Antibody Fv designs against a PepSY-like protein from Pricia antarctica

The binder covered a face of strands, a projecting turn and the C-terminal tail of its target, a putative beta-lactamase-inhibitor-like PepSY-like domain-containing protein from Pricia antarctica. All structures and rankings here came from prediction, and none from experiment.

Target: MNARTMLKYGLASMLYKAVSWKQKLPCRAVIKSFNKKFPKAKYTSWQRMAGTVWEAAFLWQDKEHTALFDESGLWLETHTYMPLGNVPIAVRESFRNENTPEALVKVFQLKTPQGTYYEFQIYKGQDPLKMGYDAQGKRIENSIL

Starting Fv: VH: QVQLVQSGAEVKKPGSSVKVSCKASGGFSSMFTMSWVRQAPGQGLEWMGWIIQENGKTNYAQKFQGRVIITADESSNTAYMELNSLKSEDTAVYYCAKRGAVSRDLYLGLTQKRKEIWGQGTMVTVSS VL: DIVLTQTPLSLPVSLGDQASISCRSSQSLLDSDGNTRLHWYLQKPGQSPKLLIYKVSNRASGVPDRFSGSGSGTDFTLKISRVEAEDLGVYFCSQDLYDSPNTFGAGTKLELK

A model of the two together, with the target as the first chain:
Amino acid sequence: MNARTMLKYGLASMLYKAVSWKQKLPCRAVIKSFNKKFPKAKYTSWQRMAGTVWEAAFLWQDKEHTALFDESGLWLETHTYMPLGNVPIAVRESFRNENTPEALVKVFQLKTPQGTYYEFQIYKGQDPLKMGYDAQGKRIENSIL
Amino acid sequence: QVQLVQSGAEVKKPGSSVKVSCKASGGFSSMFTMSWVRQAPGQGLEWMGWIIQENGKTNYAQKFQGRVIITADESSNTAYMELNSLKSEDTAVYYCAKRGAVSRDLYLGLTQKRKEIWGQGTMVTVSS
Amino acid sequence: DIVLTQTPLSLPVSLGDQASISCRSSQSLLDSDGNTRLHWYLQKPGQSPKLLIYKVSNRASGVPDRFSGSGSGTDFTLKISRVEAEDLGVYFCSQDLYDSPNTFGAGTKLELK
């Protein structure tokens, strides 16, 4: 279940959103690639991102995900919401060494062709910030993009 | 692309209240801070306060403390600024500004470059 | 509140001129995280303000490289190497130190002679 979205808006609200808002859909190549990578995904909704990237938001294996594809259907990355307790201890310790606990808003597991990473979303005053770590807790200083 | 669209111009009498809306379009990311800034005719910019959309935490300029209420409605992606007990010196254009307007980038999405988008402004005229 | 004092208040130029605008803060804008939180905005006639430079010297997305910012401590400068017609308007410096109310300078109007 897309825990944050479904708990916030409920399943009926998710279905209403998907049906009522006349979602633009990507081309068949993207949909085919998505269905191959995430078989039996539920409640999928699509959004065109900046540039030529498509984002799918969906429930798969009882977890909330988003996944990015280019226009040709190439999978780019998958973001999975993750309770802090499920984050590797090395990563949690690295975050704690750099930040106070109350700065944390949420954390996601990011799967990419280059590996698995963890993205922490925090606020420092009025600044929204994203902080990334690899699975061993090493800070990622620059955007890979 | 993200845009901020504000509610239309308003004419108000002294002692009344105004509530200006600011709707974000083009994305449903909840990670942003919305600020409110006003500009009296022929004058400079004056910061009123901000709200963290995700948790509702606010910070108000001392001058407006007790008269301003900044709120956000996540379900409609709309922020509001309410200014009470209006006076003629509250006549101004009121702007909303979104900090951290993050498009999800390819790979990781860890861009921390500051992005700031402003609404078109809402003229509020206070006259008797 | 932190006072930002801009000079000059009006800056007449010809197209192609170099322009320089100063902003002086009543106190240091260096935050505990090592960032100096001084920013520059341009408000073109009839438009909303637009971020040009953040944290002293970082150009915002889409800002041409003819704009540069410098300074430290309490003294800051915005430079335009070759003024173009689209650069005309009012320039504001701004600060947003984490524990202080945000403030703006009074503005500098860049206008044709």

Numbering runs sequentially along each chain. Binder residues are marked VH or VL, and unmarked residues are the target's. Each variant was made from the best design so far and compared with it.

VH S30H/T33S/Y107R/G109L altered two hydrogen-bonding positions: VH T33 bonded to the Q126 backbone, and the VH Y107 backbone to E77. VH S30 only grazed R4 and Y123, and VH G109 grazed E77, E119 and K130. The variant ranked lower. VH S33 kept its bond, but the pose shifted, VH H30 made no lasting contact, and VH R107 and L109 merely brushed the tail. Losing the E77 bond may have loosened CDR-H3.

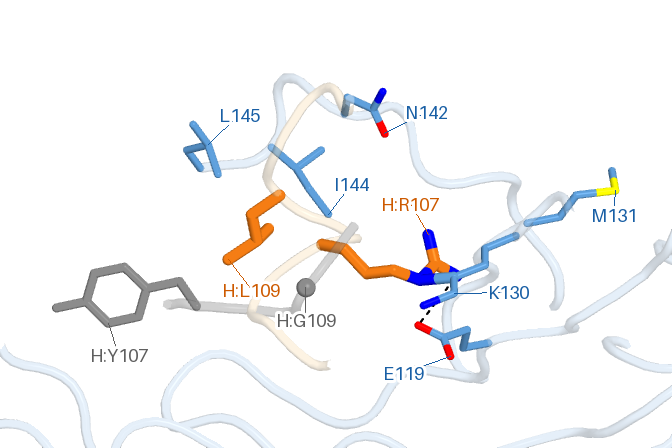
VH Y107R/G109L near E119, N142 and I144, the old binder overlaid on the new pose, with old side chains gray, new ones orange and target residues blue. Throughout, dashed lines are the polar contacts of just the one model drawn; a bond that most other predictions lack is treated as absent in the text.

VH F28W/W50N/Y107W/G109N revisited those CDR-H3 positions and also replaced VH F28, which brushed Q47, and VH W50, which lay against G125 and Q126. It ranked lower. In a shifted pose, VH W107 kept the E77 bond, packed against L110, Y117, G132 and I140, and hydrogen-bonded to E119. However, VH W28 and N109 held nothing, and packing on Q126 faded at VH N50 and T33. Losses at the turn perhaps outweighed the gain on the strands.

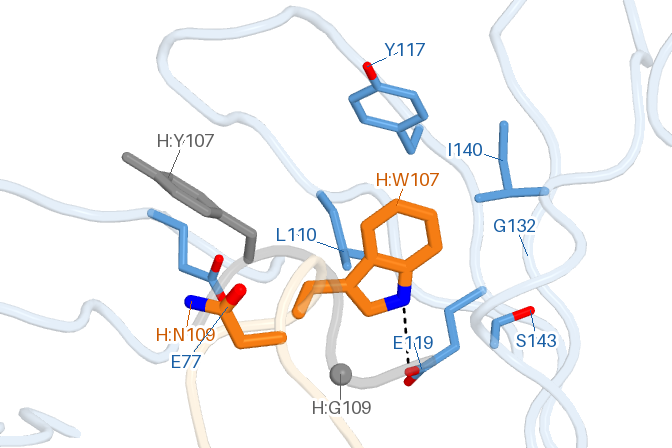
VH Y107W/G109N with E77, L110, Y117, E119 and I140.

VH T33S/L108F came with VL D96G. VH T33 held Q126, VH L108 bonded to E77 through its backbone and rested on Y117 and I140, and VL D96 sat near the like-charged D127. This combination ranked far lower. No reliable pose emerged, so contacts could not explain the drop.

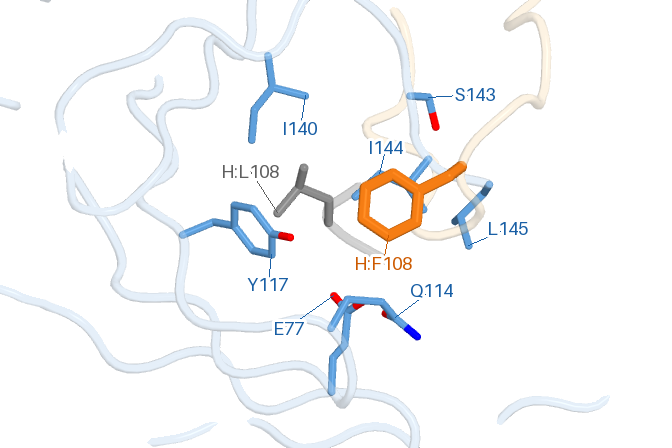
VH L108F overlaid on the earlier pose, near E77, Y117 and I140.

VH R99M/Y107V/G109L replaced VH R99, which packed against Q126 and P128 and formed a salt bridge with D127, along with the E77-bonded VH Y107 and lightly touching VH G109. The result ranked lower, and its placement was uncertain. Methionine cannot form that salt bridge, which may have mattered, although every variant that replaced the flexible VH G109 also fell.

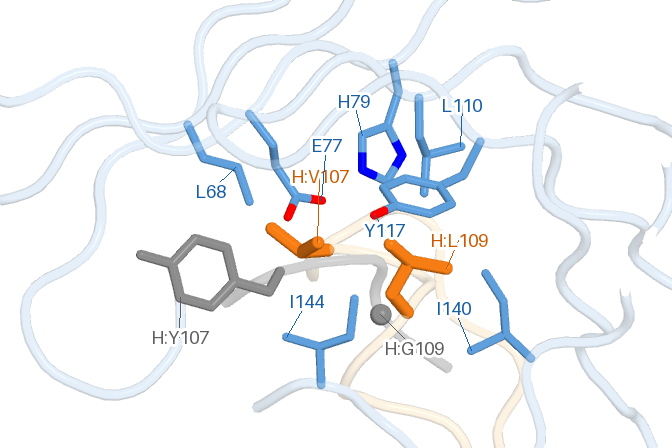
VH Y107V/G109L overlaid on the earlier pose, near L68, E77 and Y117.

In VH V102Q/L106P/L110K, the valine had no lasting contact, VH L106 lay on V53 and L76, and VH L110 on E119, G132 and I140. The variant ranked higher and was carried forward. The pose moved: VH Q102 grazed P128 and K130, and VH A101 settled on P128, but VH P106 and K110 held nothing, and VH R104 lost its links to M49, E55 and H79. These mostly lost contacts did not explain the gain.

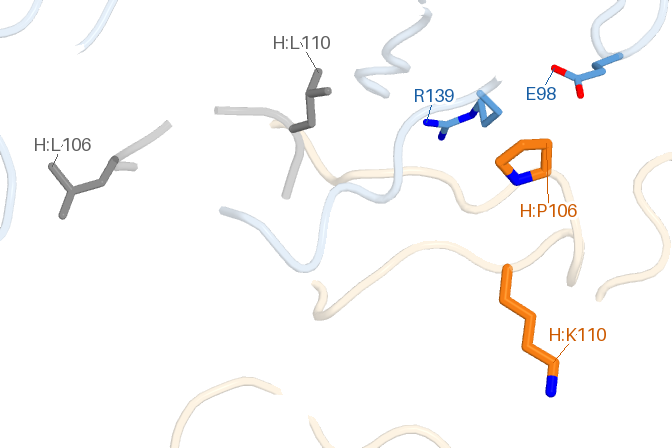
VH L106P/L110K with E98 and R139, the old binder overlaid on the new pose.

VH G100V/R104K was paired with VL Y98D. VH G100 skimmed P128, VH R104 was now unengaged, and VL Y98 leaned on K124. The ranking went lower. Neither VH substitution added contact, VL D98 only brushed G125, and the shifted pose lost VH M31 packing on K130 and VH W50 packing on G125. An aspartate might have complemented K124, but it apparently did not replace the ring's packing.

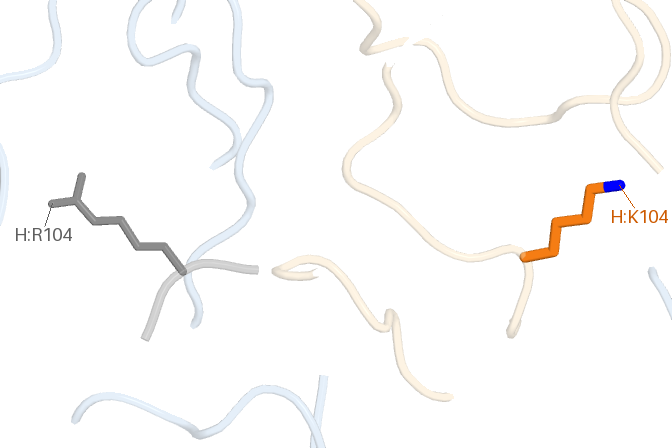
VH R104K, the old binder overlaid on the new pose, with no target residue close enough to draw.

VH F28E/T111W/Q112G came with VL D33E. VH F28 rested on Q47, VH T111 and Q112 had no steady partners, and VL D33 formed a salt bridge with K124. Ranking higher, this became the best design so far. VH W111 spread over L110, E119, K130, G132, I140 and N142 and hydrogen-bonded to E119. VH E28 and VL E33 kept their predecessors' contacts, VH G112 grazed S143, and VH Q102 gained bonds to K130. The indole was the likeliest contributor, offering a broad face and a hydrogen-bond donor to a largely nonpolar patch containing a carboxylate.

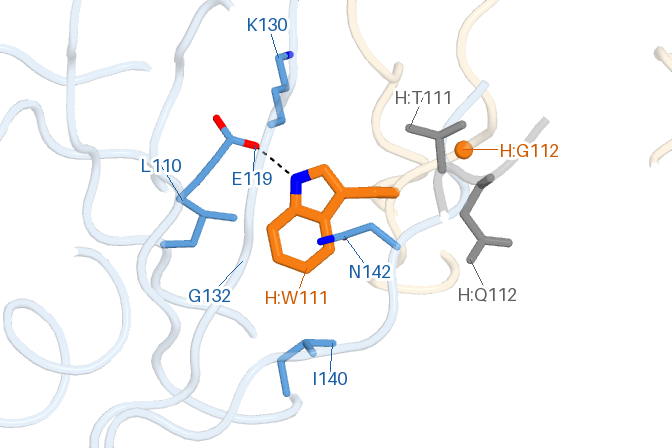
VH T111W/Q112G with L110, E119, K130 and I140, the old binder overlaid on the new pose.

VH G100S/A101W/W111Y/K113Y changed that tryptophan, together with VH G100 beside P128, VH A101 on P128 and K130, and VH K113 on S143. It ranked far lower. VH S100 still skimmed P128, VH W101 lay on L129 and K130, and VH Y113 reached L145. VH Y111 kept the E119 bond but packed only against K130, suggesting that the smaller ring left the patch underfilled.

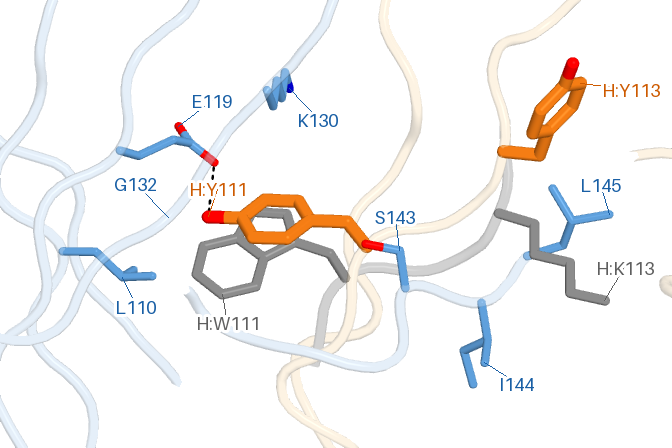
VH W111Y/K113Y with L110, E119, K130, S143 and L145.

VH S35I/E54K/N55G/R104K touched all three VH loops. VH S35 hydrogen-bonded to Q126, VH E54 bonded to Y123 and paired with K106, VH N55 grazed A103, and VH R104 now paired with E77. The variant ranked far lower. The pose shifted, the new residues made glancing contacts at most, and VH Q102 let go of K130. Losing two salt bridges and several hydrogen bonds together probably accounted for the fall.

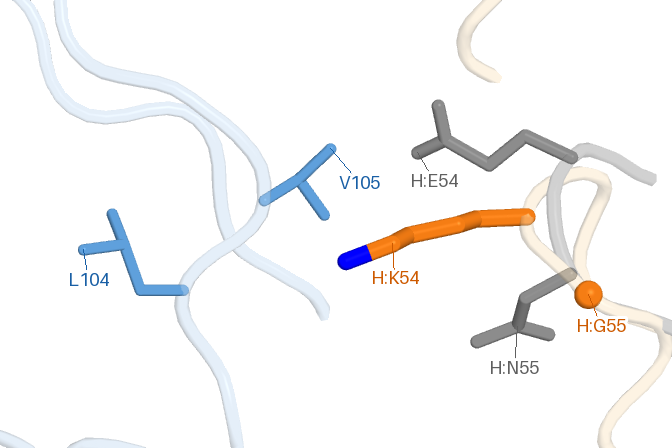
VH E54K/N55G near L104 and V105, the old binder overlaid on the new pose.

VH G112E with VL E33D/R37E replaced a glycine skimming S143, a glutamate paired with K124 and an arginine paired with D127. This ranked lower. In the altered pose, VH E112 found no partner, and VL D33 kept the salt bridge without its packing. VL E37 put negative charge beside D127, so repulsion was a plausible cause.

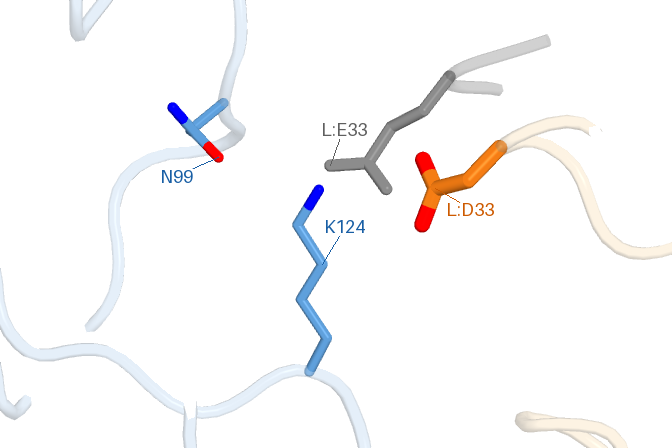
VL E33D with N99 and K124.

VH Q102E/R104Y was combined with VL Y54M. VH Q102 hydrogen-bonded to K130, VH R104 paired with E77, and the framework residue VL Y54 lay on L145. The variant ranked lower. VH Y104 packed against L110 and T112, while VH E102 and VL M54 barely reached their former partners. The added packing apparently did not repay the lost polar contacts.

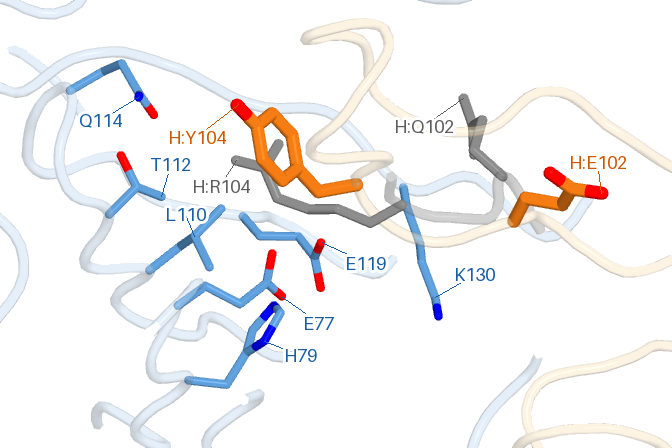
VH Q102E/R104Y with E77, L110, T112 and K130.

In VH S103N/R114M with VL Y98F, the serine had no steady partner, VH R114 paired with D127 and bonded to the P128 backbone, and VL Y98 leaned on K124. This variant ranked far higher and became the best design so far. VH N103 hydrogen-bonded to K130, VH M114 packed against D127 and P128, and VL F98 covered both K124 and G125. VH F32 regained a backbone bond to Y123, while VH E54 lost K106. A closer fit around the turn may have helped, and D127 still had two arginine partners, but no substitution was tested alone.

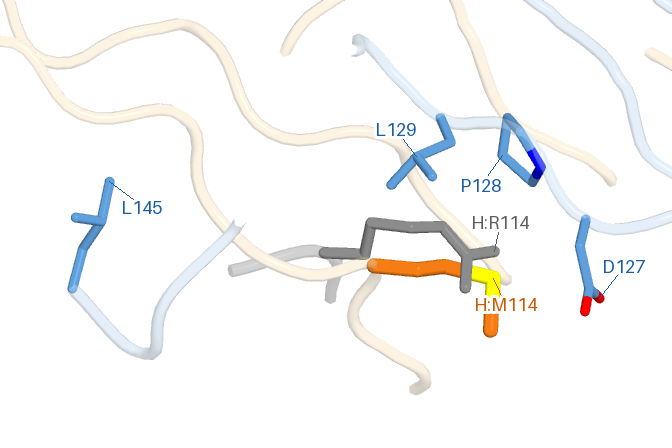
VH R114M with D127, P128, L129 and L145.

VH A101I/N103Q/W111Y replaced the alanine lying on P128, L129 and K130, the asparagine bonded to K130, and the tryptophan on the strands, whose backbone now also bonded to S143. It ranked far lower. The pose shifted, VH I101 lost K130, VH Q103 moved to M49, and VH Y111 packed only against L145. Both variants with this tyrosine also enlarged VH A101, so either change could have been responsible.

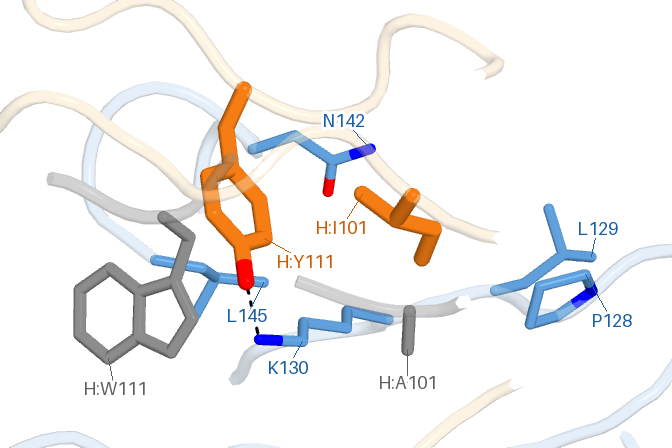
VH A101I/W111Y with P128, K130 and L145, the old binder overlaid on the new pose.

VH Y107G came with VL F98Y/N102S. VH Y107 now rested on L76, VL F98 covered K124 and G125, and VL N102 hydrogen-bonded to Q126. The ranking was lower. VL Y98 kept the same packing, so the likelier costs were VH G107 leaving L76 and the shorter VL S102 scarcely reaching Q126.

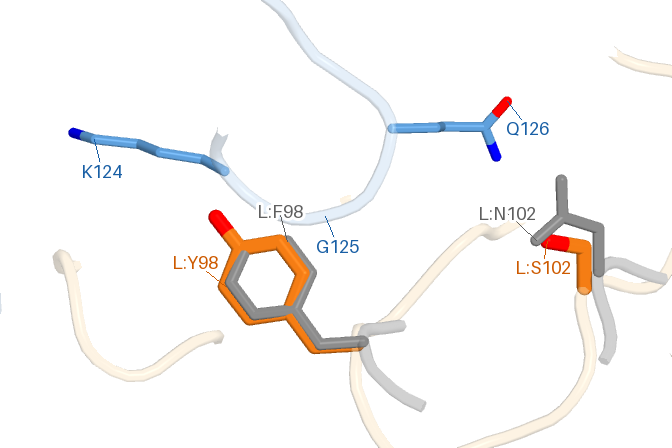
VL F98Y/N102S with K124, G125 and Q126.

VH S30K/S35T with VL D96E changed an unengaged serine, a serine bonded to Q126 and the aspartate near D127. It ranked about the same and was not kept. VH K30 stayed unengaged, VH T35 only brushed Q126, and VL E96 preserved the like-charge pairing. The bond from VH S35 therefore seemed dispensable here.

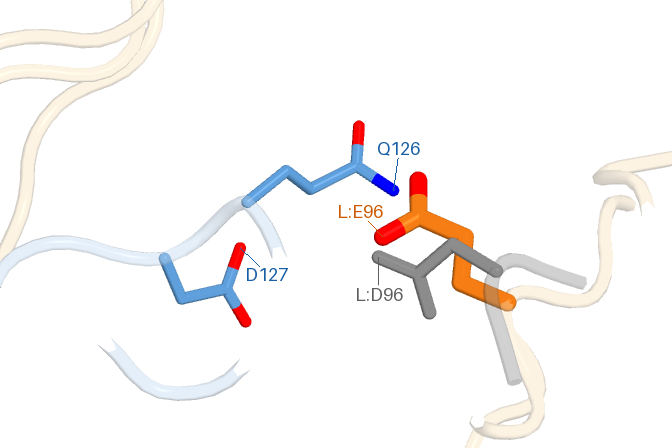
VL D96E with Q126 and D127.

The best design overall carried VH F28E/V102Q/S103N/L106P/L110K/T111W/Q112G/R114M and VL D33E/Y98F. It ranked far higher than the start, with a confidently predicted interface.

Final Fv: VH: QVQLVQSGAEVKKPGSSVKVSCKASGGESSMFTMSWVRQAPGQGLEWMGWIIQENGKTNYAQKFQGRVIITADESSNTAYMELNSLKSEDTAVYYCAKRGAQNRDPYLGKWGKMKEIWGQGTMVTVSS VL: DIVLTQTPLSLPVSLGDQASISCRSSQSLLDSEGNTRLHWYLQKPGQSPKLLIYKVSNRASGVPDRFSGSGSGTDFTLKISRVEAEDLGVYFCSQDLFDSPNTFGAGTKLELK

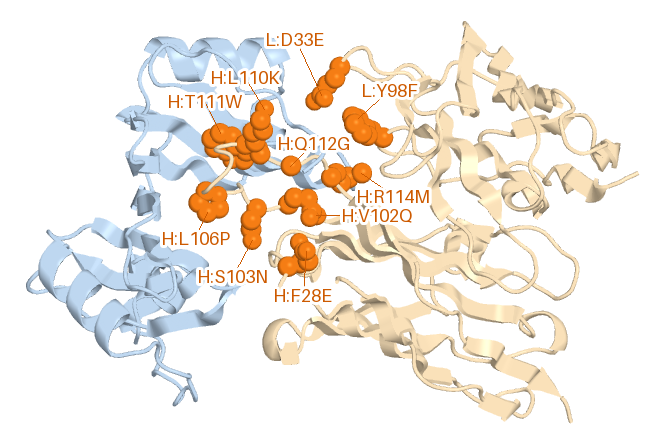
The whole final complex, target pale blue and binder pale orange, with side chains that differ from the start as orange spheres.

The predictions favored a binder that enclosed the turn from Y123 to P128 while covering the neighboring strands. At the turn, this meant arginines at VH 99 and VL 37 for D127, an acid at VL 33 and an aromatic ring at VL 98 for K124, and VH T33, VH W50 and VL N102 around Q126. VH M31, E54 and M114 flanked it. On the strands, the favored arrangement had tryptophan at VH 111 over L110, Y117, E119 and I140, a small VH 101 and polar VH 103 at K130, arginine at VH 104 for E77, and VH P106 and Y107 on L76. Though always tested alongside other substitutions, the changes to avoid were tyrosine at VH 111, bulk at VH 101 or 109, added negative charge beside D127, lysine at VH 54, and shorter side chains at VH 50 or VL 102.